The site on this target, an addiction module antidote protein from Acinetobacter, poses a problem of charge and fit. Its helices and loops present several lysines and arginines, mixed with threonines, a histidine, a tyrosine and an aspartate. An antibody Fv has to accommodate those long basic side chains while meeting the groups between them.

Target sequence: MNKFDESKYINDEDSLLDYLEAIFEEADNDQNIILSGLSEVSKSIGIKKISEKTQLDRTHLYRAIKEDSNPTLSTFLKILDSLDLSLRVTRK

Starting Fv: VH: QVQLVQSGAEVKKPGSSVKVSCKASGYTFTDYGMNWVRQAPGQGLEWMGWIFPEDSDTYYNPKFKGRVTITADKSTSTAYMELSSLRSEDTAVYYCARLDDLKYKHYWGQGTTVTVSS VL: DIVMTQSPDSLAVSLGERATINCRSSQSLEDSDGDNNLEWYQQKPGQPPKLLIYKASTRASGVPDRFSGSGSGTDFTLTISSLQAEDVAVYYCFHDDDLPPTFGGGTKVEIK

Predicted starting complex, target first:
């Protein structure tokens, strides 16, 4: 195994998903905040992993999470699903 | 077997538009993005833009300043690229290409020569 | 945009000799998985481009062993270890590690 520090990755994905969940809770439906958080987390988890789970190639994923993007709802939901996340509606 | 078959050569005047078609066969059209790449005579390759046919999401190279429109018709498995406000510098061969970076099985159309002359 | 700079612009090599083509990117092409997202294409006259190498060093299916890719980060090399007549072409580096994807300017390889 390459000398990545495996202890850094034990909870990295869970911590990144907790971070993203907090961003979604605090964003108050601000698309820029939501997509920026999704971009940061997706890049940290690994675009290749998300690409394999969604079957969206790298160009598509970068398109979806690029600054000033407006991904389709379908693409957004595929990315969430690849992270084992789902949407819930909460009243304000 | 995957094939990308493009429309025939075109001769256009400056200021007009051209629309090139790319008919895909041999795979599920809606599963893969379609790229457009051009090459002016004696010059290198230039990426123009991309569409995902399933939902028609697109991205265009900013260098074309909004002159490019890419569309897809799912019922005919055909992608289209339209370039408007043509200039002589737009004389090139235009390719459609499926440039998958999951499995790296790439397919290119035969190219469409567009000549812009007064 | 990530600028891809190839050198040399053209190269003449005797049959059976080594050809070396360089590509530099204006920013690192190494992703968070450690892959270098650099591709090499071959384009023969009158034909569309053909993928030779992906992820900097992996040969695409059906590509002869004489083609190899190396490098990481911003500096990449395509090597043809023993040039054959059918290798006369223009070679391009390419990335899709950001938007827009971009090609290098190309390197024309000829028989000396």
């Amino acid at each position: 195994m390459n000398k990545f520090d495996e202890s850094k990755y034990i909870n990295d994905e869970d911590s990144l998903l907790d971070y993203l969940e907090a961003i979604f809770e605090e964003a108050d439906n601000d698309q820029n905040i939501i997509l920026s958080g999704l971009s940061e987390v997706s890049k940290s988890i690994g675009i290749k992993k998300i690409s394999e789970k969604t079957q969206l190639d790298r160009t598509h994923l970068y398109r979806a999470i690029k600054e000033d993007s407006n991904p389709t709802l379908s693409t957004f939901l595929k990315i969430l699903d690849s992270l084992d996340l789902s949407l819930r509606v909460t009243r304000k | 077997q995957v094939q990308l078959v493009q429309s025939g050569a075109e001769v256009k005047k400056p200021g007009s538009s051209v629309k090139v078609s790319c008919k895909a066969s041999g795979y599920t059209f809606t599963d893969y993005g379609m790229n457009w790449v051009r090459q002016a005579p004696g010059q290198g390759l230039e990426w123009m833009g991309w569409i995902f046919p399933e939902d028609s999401d697109t991205y265009y190279n900013p260098k074309f300043k909004g002159r490019v429109t890419i569309t897809a018709d799912k019922s005919t498995s055909t992608a289209y690229m339209e370039l408007s406000s043509l200039r002589s510098e737009d004389t090139a061969v235009y390719y459609c290409a499926r440039l998958d970076d999951l499995k790296y099985k790439h397919y290119w159309g035969q190219g469409t020569t567009v000549t812009v002359s007064s | 945009d990530i600028v891809m700079t190839q050198s040399p612009d053209s190269l003449a090599v005797s049959l059976g000799e080594r050809a070396t083509i360089n590509c530099r990117s204006s920013q690192s092409l190494e992703d968070s998985d450690g892959d270098n997202n650099l591709e090499w294409y071959q384009q023969k006259p009158g034909q569309p481009p053909k993928l030779l190498i992906y992820k900097a060093s992996t040969r695409a299916s059906g590509v002869p062993d004489r083609f190899s890719g190396s490098g990481s980060g911003t500096d990449f090399t395509l090597t043809i270890s023993s040039l054959q007549a059918e290798d006369v072409a223009v070679y391009y580096c390419f990335h899709d590690d950001d938007l827009p994807p971009t090609f290098g300017g190309g390197t024309k390889v000829e028989i000396k």

Numbering runs sequentially along each chain. Every structure and effect on binding described here comes from computation, not experiment.

## Mutant 1: heavy-chain F52Q and D57T

The model says heavy-chain F52Q with D57T greatly weakens the interface. In the starting design, these CDR-H2 residues lie against target His60 (Phe52) and form a salt bridge with target Arg63 (Asp57). The mutant has no reliable pose, so the loss of the ring cannot be separated from the loss of the charge.

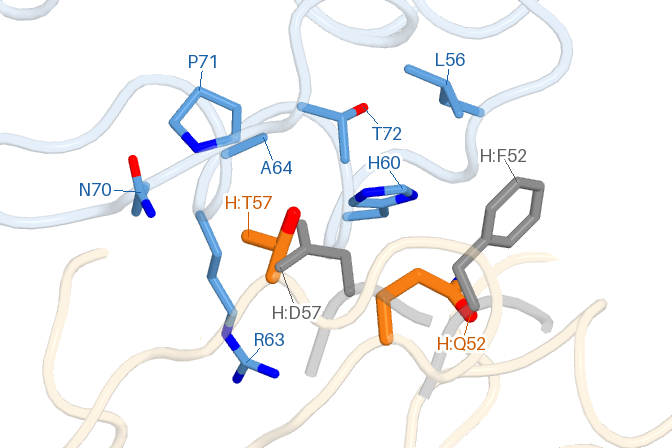
Heavy-chain F52Q and D57T near target His60 and Arg63, with old side chains gray, new ones orange and target residues blue. Each close-up shows one of several predicted models, with close polar atoms joined by dashes; only those that persist from model to model count as bonds in the text.

## Mutant 2: heavy-chain L99V and light-chain D33I

With heavy-chain L99V and light-chain D33I, the complex is predicted to form far less readily. Leu99 in CDR-H3 has no consistent target contact, and Asp33 in CDR-L1 only grazes target Lys48 and Lys49. The mutant cannot be placed with confidence. Isoleucine may suit those lysines poorly, but such sparse contacts do not explain the result.

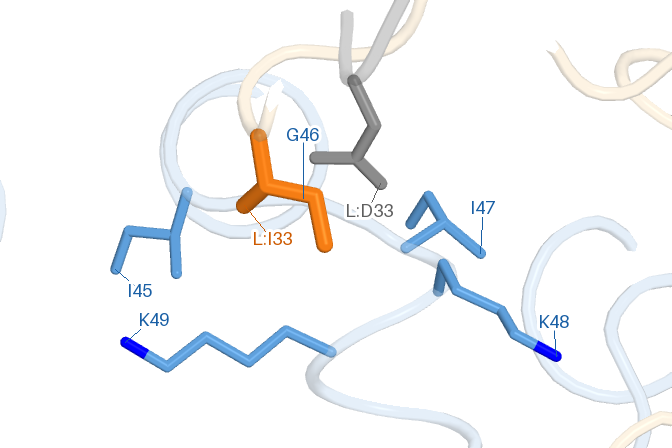
Light-chain D33I beside target Ile47, Lys48 and Lys49.

## Mutant 3: heavy-chain E54D and D57Y

Relative to the working design, still the starting Fv, heavy-chain E54D and D57Y give a poorer predicted binder. The pose shifts: CDR-H2 position 54 changes its salt-bridge partner from target Lys78 to Arg63, while Tyr57 rests against Arg63 and Lys66. Heavy-chain Asp55 loses its hydrogen bond to target Thr72. The new contacts apparently do not repay those given up.

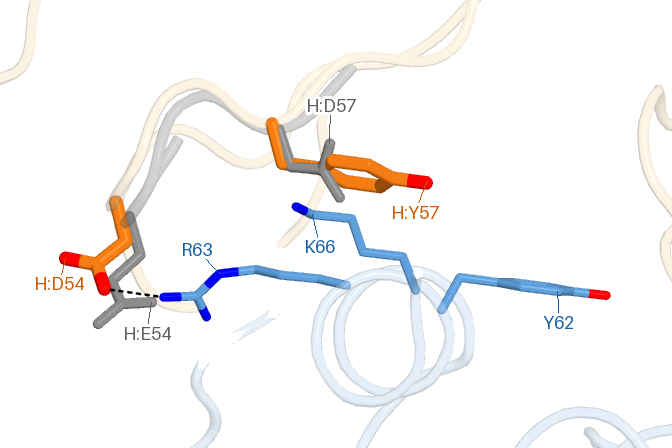
Heavy-chain E54D and D57Y near target Tyr62, Arg63 and Lys66, with the old binder laid onto the new pose.

## Mutant 4: light-chain D97G and L99S

Light-chain D97G with L99S strengthens the modelled interface. In CDR-L3, Asp97 gives up a salt bridge with target Arg58, and Leu99 gives up contact with Tyr62, Arg63 and Lys66. Their replacements hardly reach the target. Elsewhere, heavy-chain Asp101 gains hydrogen bonds to target Thr59 and light-chain Ser32 meets target Lys43, although heavy-chain Asp57 releases Arg63. A slimmer loop may let its neighbours settle better. Both mutations enter the working design.

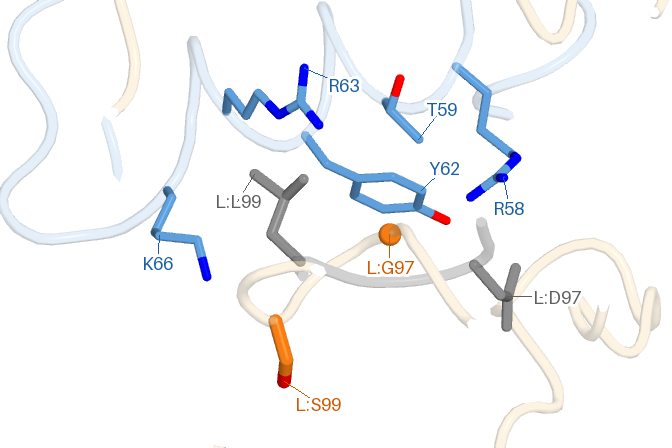
Light-chain D97G and L99S facing target Arg58, Tyr62, Arg63 and Lys66.

## Mutant 5: heavy-chain D101N

Upon heavy-chain D101N, the complex is expected to form less readily. Asp101 in CDR-H3 makes a salt bridge with target Arg58 and hydrogen bonds to the Arg58–Thr59 stretch, despite lying near the like charge of target Asp57. Asparagine removes that repulsion but loses the salt bridge and the bond to the Thr59 backbone. The carboxylate seems to earn more than it costs.

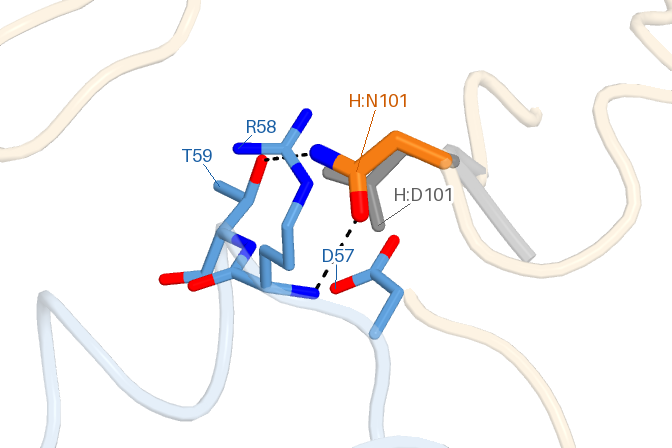
Heavy-chain D101N beside target Asp57, Arg58 and Thr59.

## Mutant 6: heavy-chain G33D and light-chain S32Y

Heavy-chain G33D and light-chain S32Y make a much poorer predicted binder than the working design. Gly33 in CDR-H1 has no regular target contact, while Ser32 in CDR-L1 sits against target Lys43. No dependable pose emerges. Both mutations add bulk, so crowding is plausible at either position.

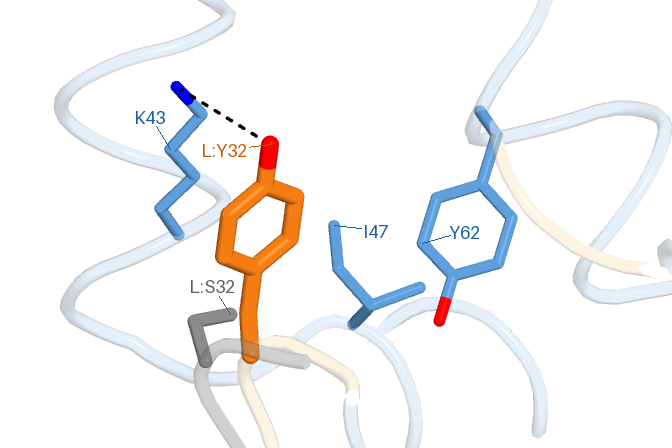
Light-chain S32Y near target Lys43, Ile47 and Tyr62.

## Mutant 7: heavy-chain Y59E

According to the model, heavy-chain Y59E sharply weakens the interface. Tyr59 in CDR-H2 lies against target Arg63, and with glutamate the binding arrangement becomes uncertain. An acid might seem a natural partner for arginine, but this position probably needs the flat surface that tyrosine offers the side chain.

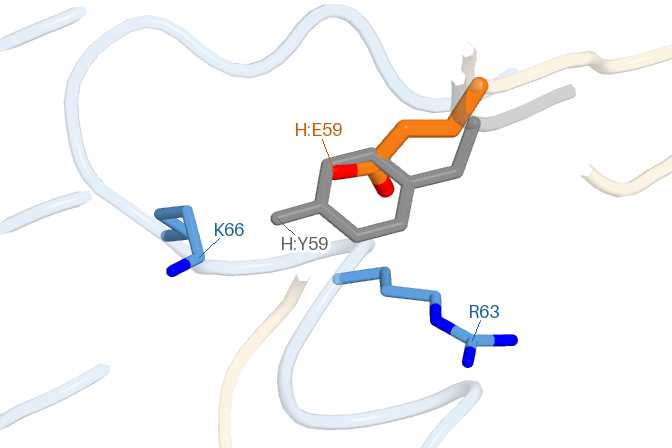
Heavy-chain Y59E near target Arg63 and Lys66, with the mutant laid onto the earlier design's pose.

## Mutant 8: heavy-chain D55E and D101N

With heavy-chain D55E and D101N, the modelled complex forms less readily. Glu55 in CDR-H2 keeps the aspartate's hydrogen bonds to target Thr72 and Thr75. Asn101 again lacks the salt bridge with target Arg58, though its backbone bonds to target Asp57. Since D101N is unfavorable alone, it could account for the decline, and the longer acid offers no evident rescue.

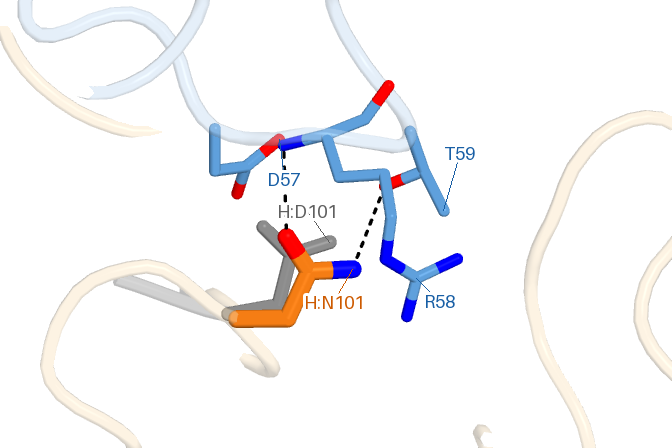
Heavy-chain D101N with target Asp57, Arg58 and Thr59.

## Mutant 9: heavy-chain E54R and Y59W

Against the working design, heavy-chain E54R with Y59W yields a far poorer predicted binder. Glu54 pairs with target Lys78 and Tyr59 with target Arg63, whereas the mutant finds no convincing pose. Arginine could repel Lys78, and tryptophan could be too large for its place. Either might be responsible.

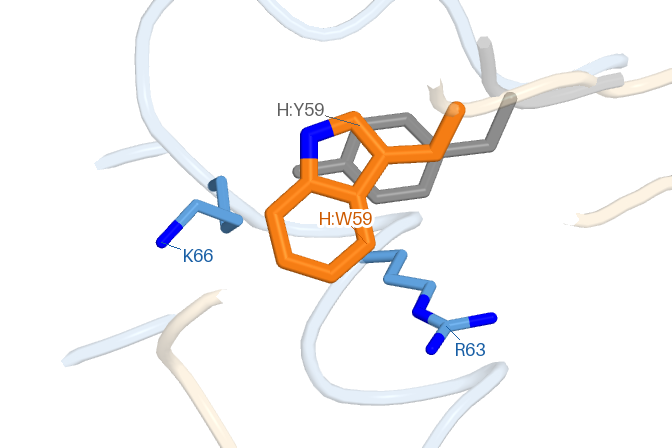
Heavy-chain Y59W near target Arg63 and Lys66.

## Mutant 10: heavy-chain D31G and F52Y

The model finds that heavy-chain D31G with F52Y strengthens the interface. Position 31 in CDR-H1 has no lasting target contact before or after, and Tyr52 keeps the phenylalanine's contacts with target Leu56 and His60. The backbone of heavy-chain Leu102 gains a hydrogen bond to target Asp57, but the contacts do not show which mutation helps. Both join the working design.

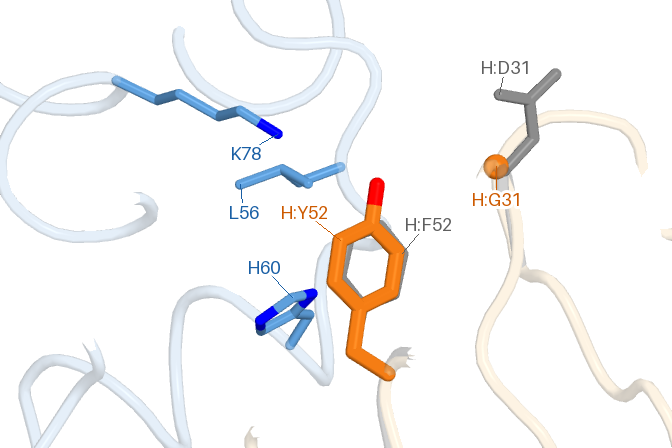
Heavy-chain D31G and F52Y, with target Leu56, His60 and Lys78.

## Mutant 11: heavy-chain D101Q and light-chain S99L

Upon heavy-chain D101Q and light-chain S99L, the complex is predicted to form less readily. Gln101 keeps the hydrogen bonds to target Asp57, Arg58 and Thr59 but cannot form the salt bridge. Unlike serine, the restored Leu99 reaches target Tyr62, Arg63 and Lys66. Heavy-chain Asp57 regains Arg63, while heavy-chain Leu102 loses its bond to target Asp57. Recovering these older contacts seems insufficient compensation.

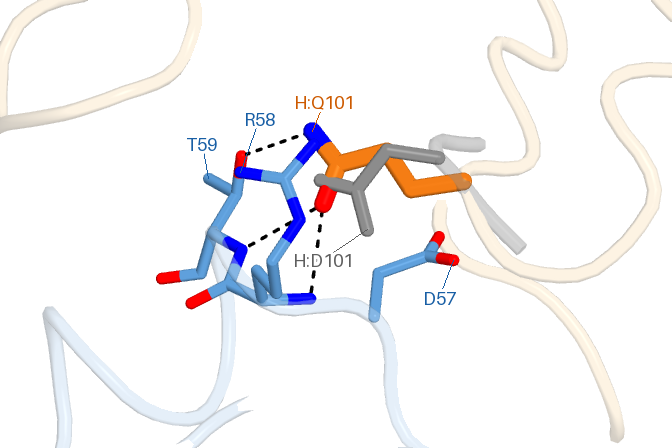
Heavy-chain D101Q beside target Asp57, Arg58 and Thr59.

## Mutant 12: heavy-chain D101Q and light-chain D96T

Compared with the working design, heavy-chain D101Q and light-chain D96T give a much poorer binder in the model. Asp96 in CDR-L3 forms a salt bridge with target Arg63, touches Thr59 and bonds to Arg58 through its own backbone. Thr96 merely brushes Thr59, and Gln101 loses hold of Arg58. Heavy-chain Asp57 and light-chain Asp31 pick up Arg63 and Arg58 respectively, but appear to be poor substitutes.

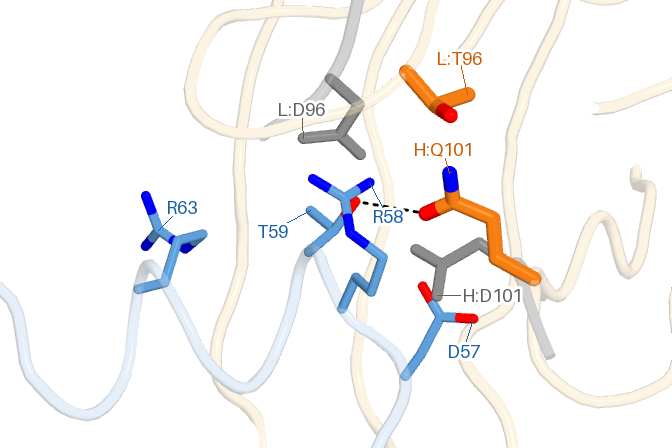
Heavy-chain D101Q and light-chain D96T around target Asp57, Arg58, Thr59 and Arg63.

## Mutant 13: light-chain D96T

Light-chain D96T alone greatly weakens the computed interface. Threonine hydrogen-bonds to target Arg58 but gives up the Arg63 salt bridge and the Thr59 contact. The same substitute salt bridges appear, and the backbones of heavy-chain Asp101 and Leu102 release target Asp57. This suggests that Asp96 both pairs with an arginine and helps keep CDR-H3 seated.

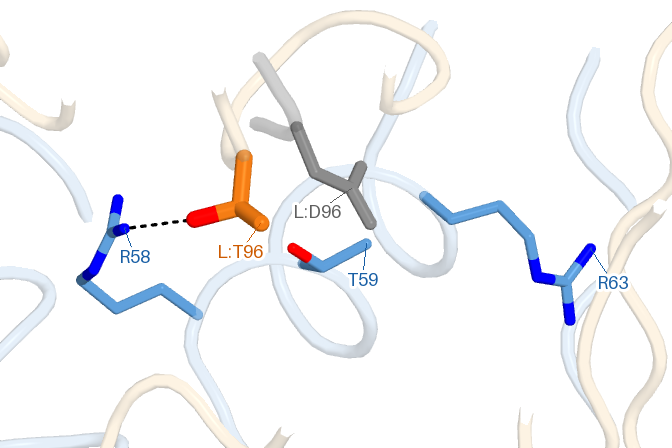
Light-chain D96T among target Arg58, Thr59 and Arg63.

## Mutant 14: heavy-chain G33Q and light-chain S99L

With heavy-chain G33Q and light-chain S99L, the complex is expected to form less readily. Neither original residue holds the target, whereas Gln33 reaches target Asp57 and Leu99 reaches Thr59 and Arg63. Meanwhile, heavy-chain Asp101 loses its hydrogen bonds to target Thr59, and heavy-chain Asp55 its bond to Thr75. The added bulk may displace more useful polar contacts.

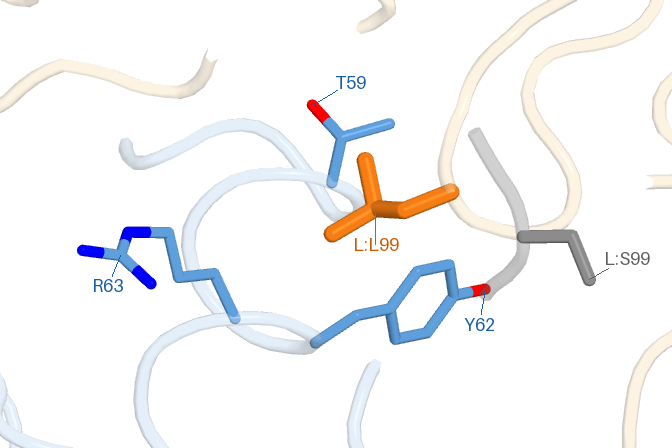
Light-chain S99L near target Thr59, Tyr62 and Arg63, with the old binder laid onto the new pose.

## Mutant 15: light-chain S99L

Relative to the working design, light-chain S99L alone makes a far poorer predicted binder. Leucine adds contact with target Arg63, but light-chain Asp96 leaves Thr59 and forms a salt bridge with Arg58, and the CDR-H3 backbone bonds to target Asp57 disappear. Serine probably helps by staying out of the way. The decline is steeper than in either double mutant containing S99L, so these effects do not simply add.

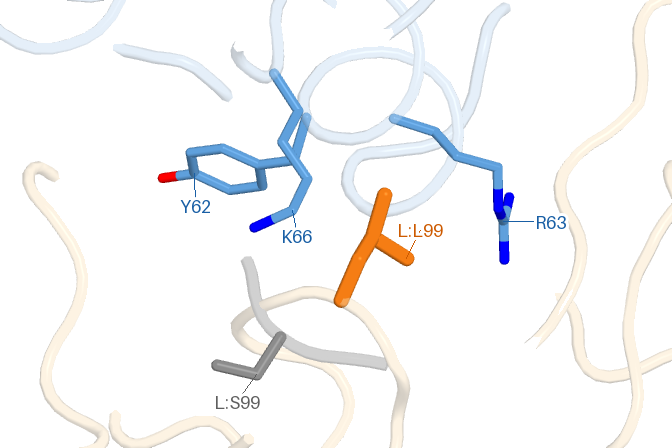
Light-chain S99L facing target Tyr62, Arg63 and Lys66.

## Mutant 16: heavy-chain W50T

The model says heavy-chain W50T strengthens the interface. Trp50 in CDR-H2 presses against target His60 and Arg63, while threonine scarcely reaches Arg63. Heavy-chain Tyr52 leaves target Leu56 and hydrogen-bonds to Arg63, and heavy-chain Asp57 now meets target Pro71 and bonds to the Thr72 backbone. The indole may have been keeping these neighbours from better positions. W50T is carried into the working design.

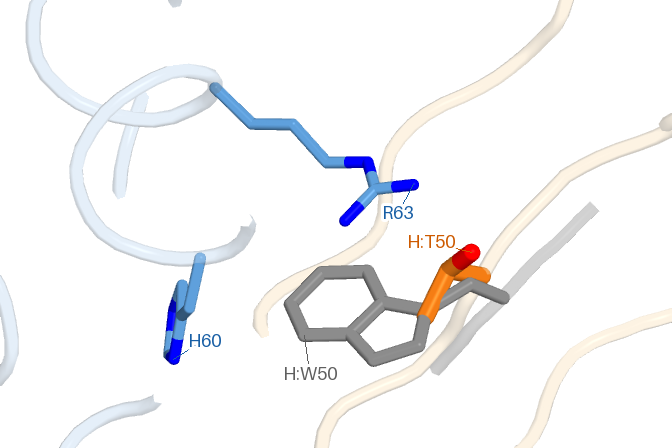
Heavy-chain W50T beside target His60 and Arg63.

## Mutant 17: heavy-chain T50W and S56Q

Upon heavy-chain T50W and S56Q, the modelled complex forms much less readily. Tryptophan returns to target His60 and Arg63, and heavy-chain Tyr52 and Asp57 lose their Arg63 bond and Pro71 contact respectively. Ser56 in CDR-H2 skims target Thr72, whereas Gln56 makes no consistent contact. Reversing W50T probably explains part of the loss, and the share due to S56Q is unresolved.

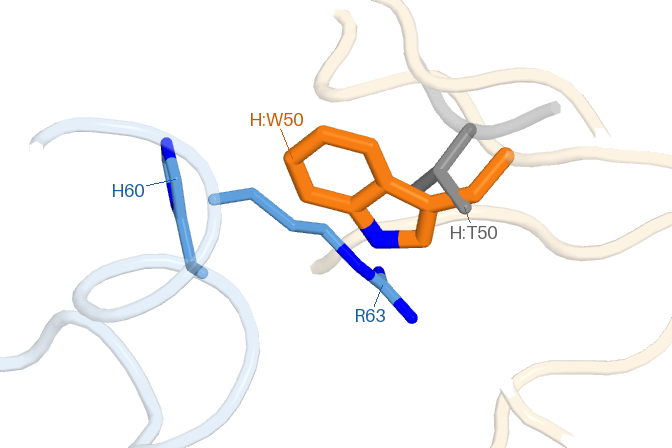
Heavy-chain T50W beside target His60 and Arg63.

## What the target wants

The best design overall is mutant 16, which carries heavy-chain D31G, W50T and F52Y with light-chain D97G and L99S. It is predicted to bind far better than the starting Fv, with a confidently modelled interface.

Final Fv: VH: QVQLVQSGAEVKKPGSSVKVSCKASGYTFTGYGMNWVRQAPGQGLEWMGTIYPEDSDTYYNPKFKGRVTITADKSTSTAYMELSSLRSEDTAVYYCARLDDLKYKHYWGQGTTVTVSS VL: DIVMTQSPDSLAVSLGERATINCRSSQSLEDSDGDNNLEWYQQKPGQPPKLLIYKASTRASGVPDRFSGSGSGTDFTLTISSLQAEDVAVYYCFHDGDSPPTFGGGTKVEIK

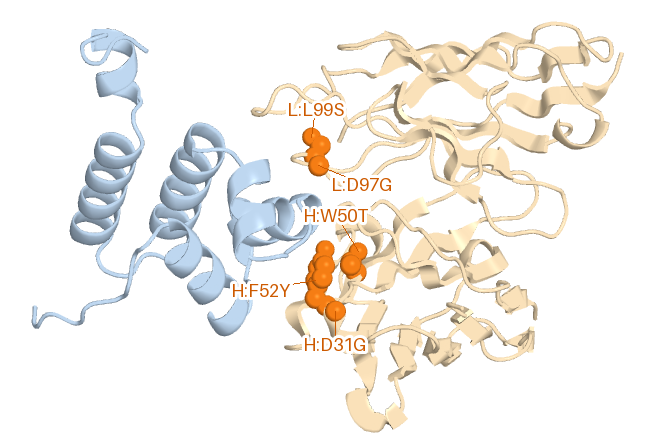
The final complex, with the target pale blue, the binder pale orange and side chains that differ from the start as orange spheres.

The predictions favor precisely placed acids. The clearest cases are heavy-chain Asp101, facing target Arg58 and Thr59, and light-chain Asp96, facing target Arg63. Other acids meet the target's lysines: heavy-chain Glu54 at Lys78, light-chain Asp35 at Lys48 and light-chain Asp98 at Lys43. Heavy-chain Asp55 and Asp57 hydrogen-bond to target Thr72 and Thr75. None of this second group is tested by a single mutation.

Around target His60 and Arg63, the model favors tyrosine at heavy-chain 59 and a small residue at heavy-chain 50. Tyrosine also serves at heavy-chain 52, though its benefit is not isolated. Light-chain 99 is best kept small, and glycine at light-chain 97 works alongside it.

The predictions argue against neutralizing heavy-chain Asp101 or light-chain Asp96, replacing heavy-chain Tyr59 with an acid, and restoring bulk at heavy-chain 50 or light-chain 99. At those last two positions, the side chain that touches less of the target gives the stronger predicted interface, probably because it leaves room for the polar contacts around it.